Q: How can a small helical binder grip a surface where greasy side chains lie among lysines and carboxylates, covering the former without stranding the charges? The target is xanthine-guanine phosphoribosyltransferase from Helicobacter.

Target sequence: MHYSYETFLKDSLKLVEQVEQICGIPEALVCVMRGGMTLAHFLSLHWNLREVYGINAISYDTTNRQNALKIENIPTIKDYLKTILVVDEIVDSGNSLEAVLKVLQEKHLDKKFYSASLFQKTSAKYKADAFLKDAPEWIDFFWEVDLKNFKSH

Starting minibinder: DAELRGMSDTEYLRYMVRYLKENGPSIPARARLIELHNRFVEAYGDPAERARIMREIRREFEALLAQ

A: Binder helices 2 and 3, a loop and helix 4 meet the target helix bearing K102, E106 and K107, along with nearby I71, L109 and D110. The structures and binding effects are a prediction model's presumably reasonable guesses, not measurements. Each variant is compared with its parent, the best design so far.

Q: What does I34E/E60T do in the binder?

A: Neither I34 in helix 3 nor E60 in helix 4 steadily touches the target. The variant ranks higher and becomes the parent. The new residues make no steady contact either, so the interface does not explain the gain.

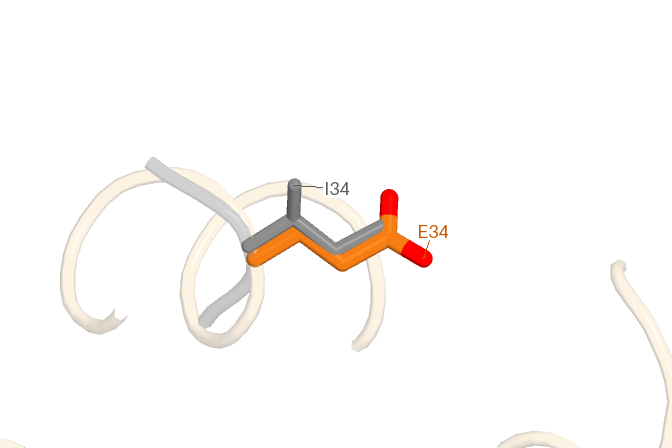
I34E, with no target residue near enough to draw; close-ups show old side chains in gray, new ones in orange and target residues in blue. Throughout, dashed lines are the polar contacts of just the one model drawn; the discussion ignores those that don't recur across predictions.

Q: And D1S/R18A?

A: D1 at the binder's tip and R18 in helix 2 have no lasting target partner. The ranking is essentially unchanged, and the parent stays. S1 and A18 likewise form no regular contact.

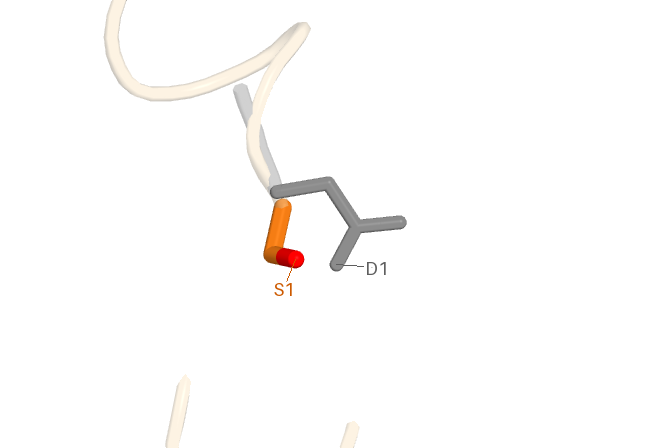
D1S, with no target residue close enough to show.

Q: What about F40Q/E42S/Y44F?

A: In helix 3, F40 grazes target E106 and E42 grazes target I74, while loop residue Y44 nestles against target I71, A99, K102 and V103. The result is a large predicted loss. The model cannot place the binder confidently, and no single change can be blamed.

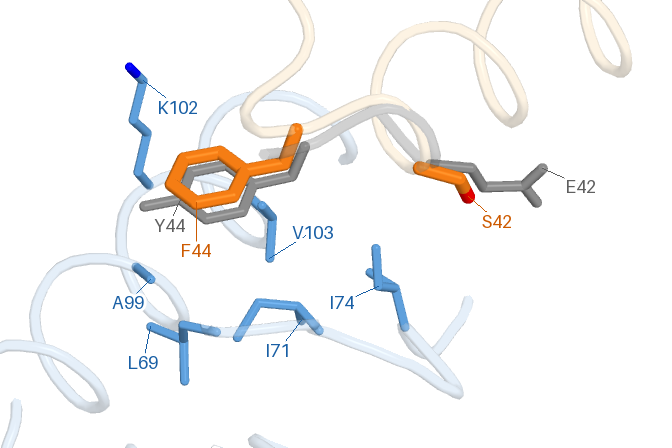
Y44F and E42S, with target L69, I71, I74, A99, K102 and V103.

Q: How does V41I/Y44F fare?

A: V41 in helix 3 rests on target V103, E106 and K107, beside the patch that Y44 covers. This pair ranks lower. F44 keeps the tyrosine's partners, but I41 loses V103. The larger side chain may fit less well, or the missing hydroxyl may matter.

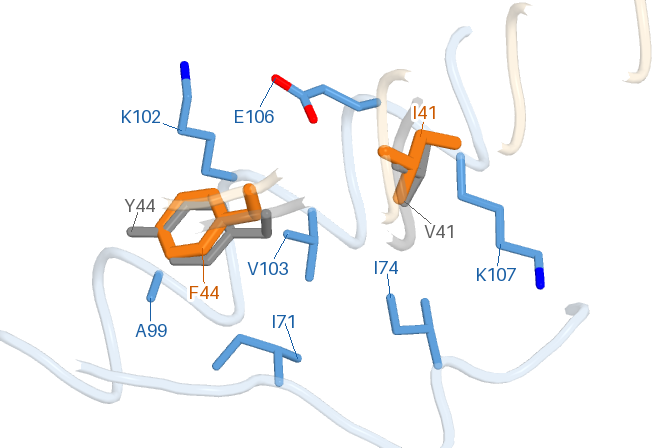
Y44F and V41I, with target I71, I74, A99, K102, V103, E106 and K107.

Q: What happens with L13M/R50K?

A: L13 in helix 2 brushes target L109, and R50 in helix 4 forms a salt bridge with target E106 while lying near the like charge of K102. The variant is computed to be unfavorable. M13 still brushes L109, and K50 keeps the bridge without crowding K102, so the contacts offer no clear cause.

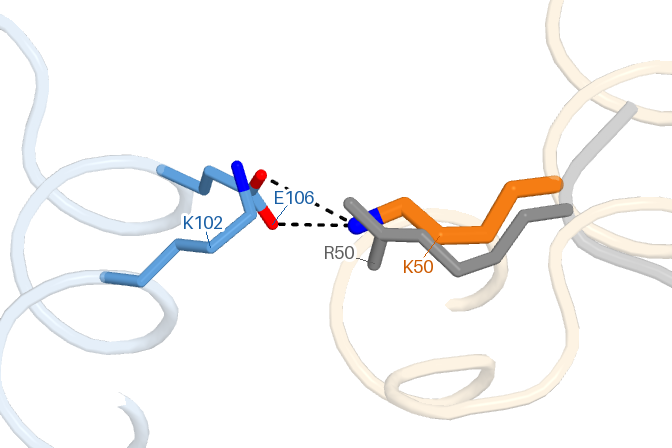
R50K, with target K102 and E106.

Q: And V17F/H37Y?

A: V17 in helix 2 only just reaches target L109, and H37 in helix 3 hydrogen-bonds to the backbone of target E106. By the model, this variant is far less likely to bind. No reliable placement emerges. Tyrosine may be too long to preserve histidine's bond, though F17 could contribute.

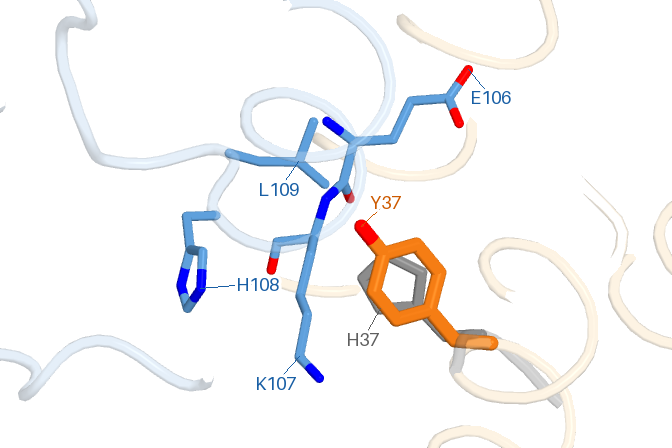
H37Y overlaid on the parent's pose, with target E106, K107, H108 and L109.

Q: What comes of L13D/E42I/Y44F?

A: L13 and E42 lightly touch target L109 and I74, respectively, and Y44 covers the patch around target I71. The combination ranks far lower, with its position on the target uncertain. Putting a carboxylate beside a leucine is plausibly costly, but that effect is not isolated.

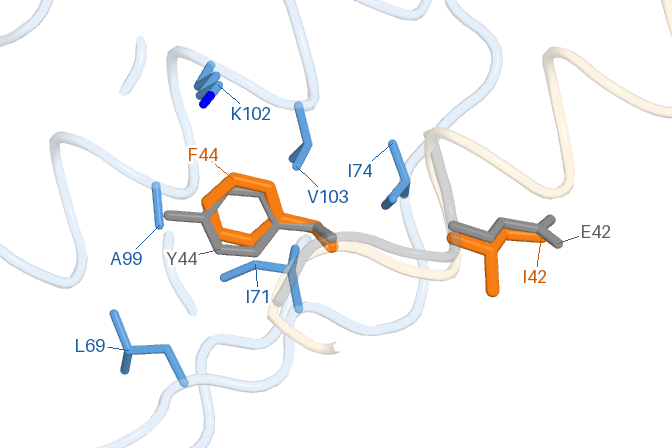
Y44F and E42I, with target L69, I71, I74, A99, K102 and V103.

Q: How about V41K/R50Q?

A: V41 sits against target V103, E106 and K107, and R50 pairs with E106. These changes are expected to reduce affinity sharply, and the model finds no trustworthy arrangement. Lysine would bring positive charge toward K107, while neutral glutamine cannot form the salt bridge; either could hurt.

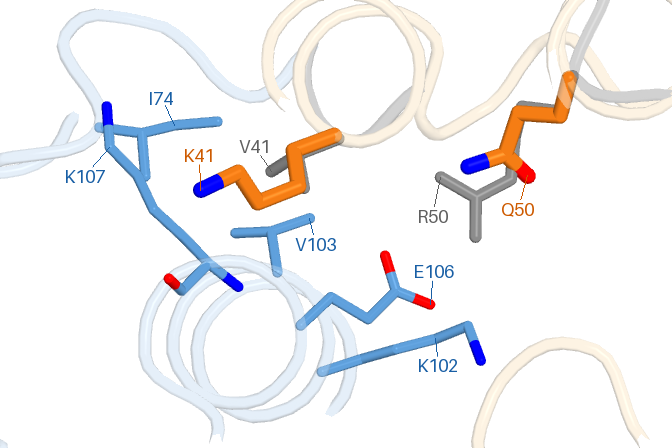
V41K and R50Q overlaid on the parent's pose, with target I74, K102, V103, E106 and K107.

Q: What does N38M/R50E do?

A: N38 in helix 3 skims target K107, while R50 bridges to target E106. The predicted loss is large. M38 now lies against K107, but E50 puts a negative charge beside E106. Turning attraction into repulsion probably outweighs any added packing.

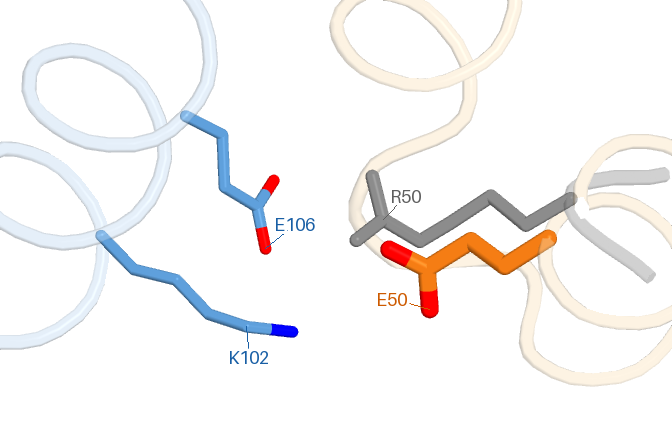
R50E, with target K102 and E106.

Q: And F40Y/R50E?

A: Both old residues meet target E106, F40 marginally and R50 through its charge. The pair is computed to be strongly unfavorable, leaving no dependable pose. Repulsion from E106 is again a reasonable suspect, with the added hydroxyl's share unknown.

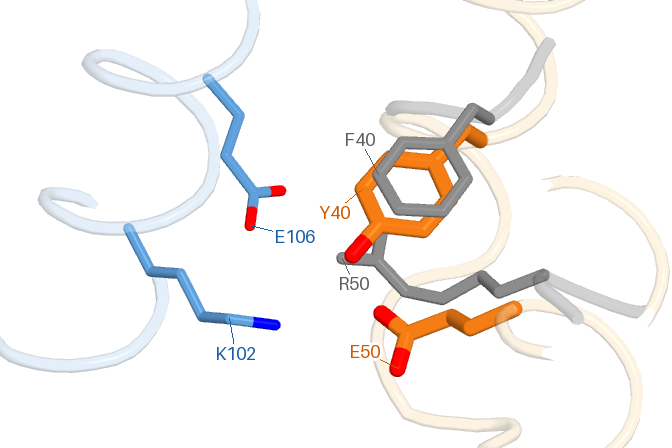
R50E and F40Y, with target K102 and E106.

Q: Where does F40D/E42D land?

A: F40 and E42 make glancing contact with target E106 and I74, respectively. The variant ranks far lower and cannot be positioned with confidence. Replacing an aromatic ring with an acid near E106 may cause repulsion, and aspartates may also weaken the binder's helix.

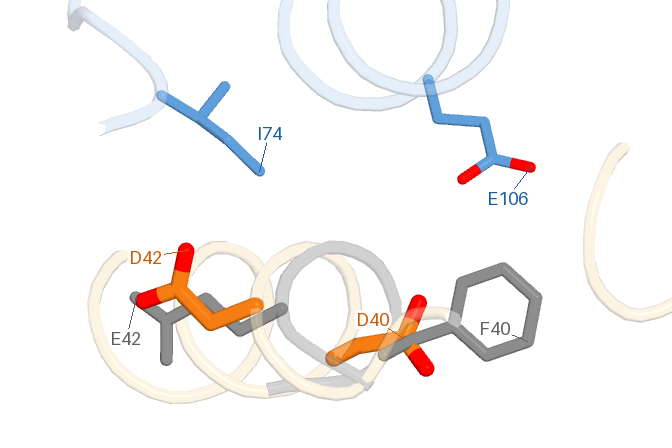
E42D and F40D, with target I74 and E106.

Q: What about L13F/E42D?

A: L13 sits at the edge of target L109, and E42 at the edge of target I74. This is a predicted loss, so the parent still carries only I34E/E60T. F13 packs more fully against L109 and D42 still grazes I74. Those contacts do not explain the loss; aspartate's poor fit in helices might.

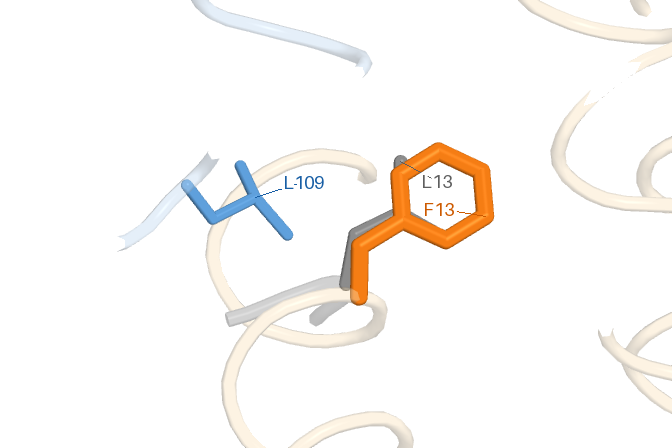
L13F, with target L109.

Q: How does T10L/N38E/E42Q fare?

A: All three touch the target only lightly: T10 in helix 2 at L109, N38 at K107 and E42 at I74. The variant is computed to be favorable and becomes the parent. L10 lies against target Q105, E106 and L109, E38 forms a salt bridge with K107, and Q42 remains peripheral. Binder L13 also settles onto L109, while V41 loses target V103. Broader nonpolar contact and a complementary charge probably help, though their shares cannot be separated.

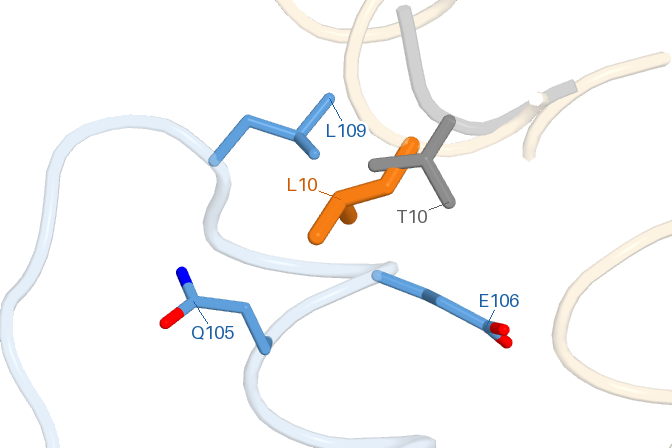
T10L, with target Q105, E106 and L109.

Q: What happens with R14L/F40Y?

A: R14 in helix 2 leans on target L109 and hydrogen-bonds to its backbone; F40 brushes target E106. The model makes this variant much less likely to bind. L14 keeps the packing but loses the bond, and Y40 stays marginal. Binder L10 also loses its packing against target Q105, as does L13 against L109. Arginine may hold this helix in place, although F40Y could also be responsible.

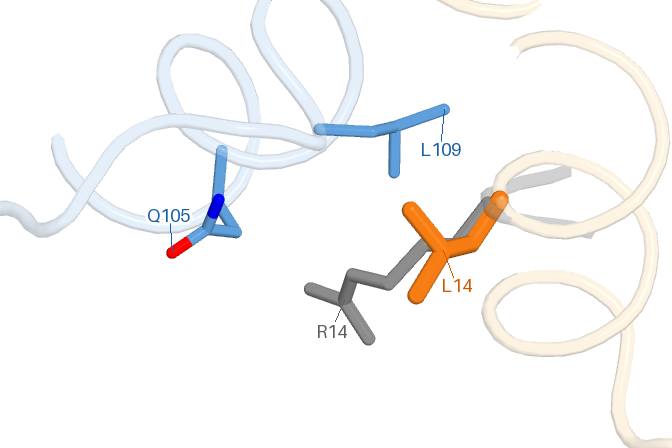
R14L, with target Q105 and L109.

Q: And E3R/V17Y?

A: E3 in helix 1 has no steady target contact, and in this parent V17 rests against target L109. The pair is expected to enhance affinity and is carried forward. R3 finds no steady partner, whereas Y17 lies against target L109 and D110 and hydrogen-bonds to D110. Binder H37 gains packing with L109 as L10 loses it. Tyrosine's ring and hydroxyl seem suited to a leucine beside an aspartate, though a contribution from R3 remains possible.

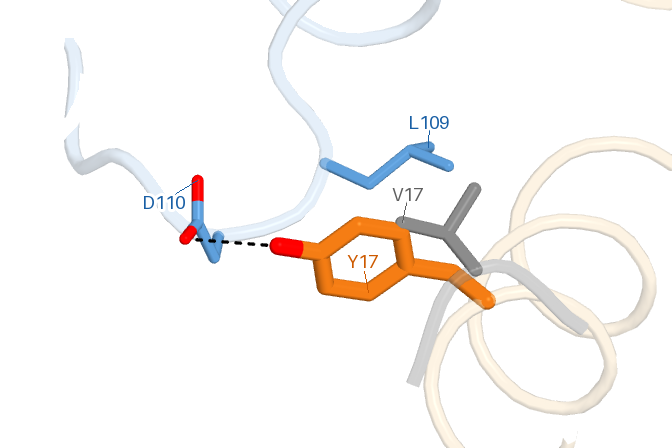
V17Y, with target L109 and D110.

Q: What does L13Y/F40L do?

A: L13 now presses on target L109, and F40 hardly reaches target E106. A large predicted loss follows, with no convincing placement. Tyrosine may crowd the residues gathered around L109, or removing the F40 ring may disturb the binder's own packing.

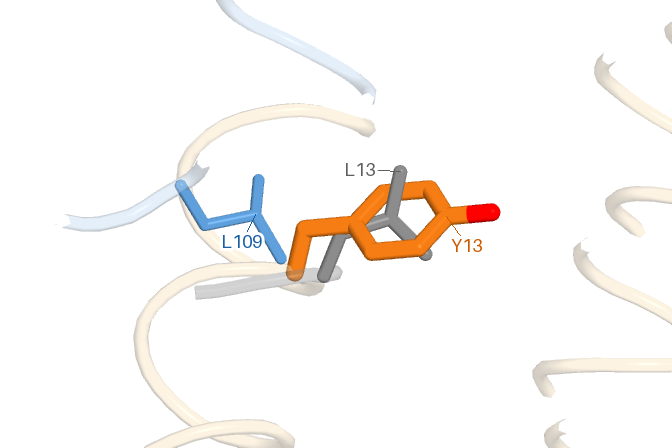
L13Y overlaid on the parent's pose, with target L109.

Q: Which design is best overall?

A: The one carrying E3R/T10L/V17Y/I34E/N38E/E42Q/E60T, which ranks far higher than the start and has a confidently predicted interface.

Final sequence: DARLRGMSDLEYLRYMYRYLKENGPSIPARARLEELHERFVQAYGDPAERARIMREIRRTFEALLAQ

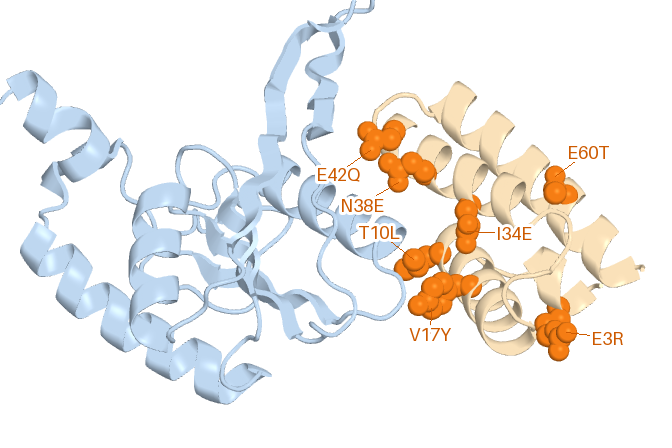
The whole final complex, with the target in pale blue, the binder in pale orange and side chains that differ from the start as orange spheres.

Q: What does this target want from a binder?

A: The predictions favor nonpolar packing combined with well-placed polar partners. Around target L109, that means binder L13, R14 with its backbone hydrogen bond, and Y17, which also bonds to target D110. Along the target helix, they favor aliphatic L10 and compact V41, with H37 bonding to the E106 backbone and aromatic Y44 covering target I71, A99, K102 and V103. Charges are best matched: binder E38 to target K107, and binder R50 to target E106.

They disfavor an acid at binder position 50, and variants that enlarge V41, remove the Y44 hydroxyl or replace L13, R14, H37 or R50. Every variant replacing F40 ranks far lower, despite that residue's faint target contact. Because the changes always come in groups, each single-position preference remains an inference.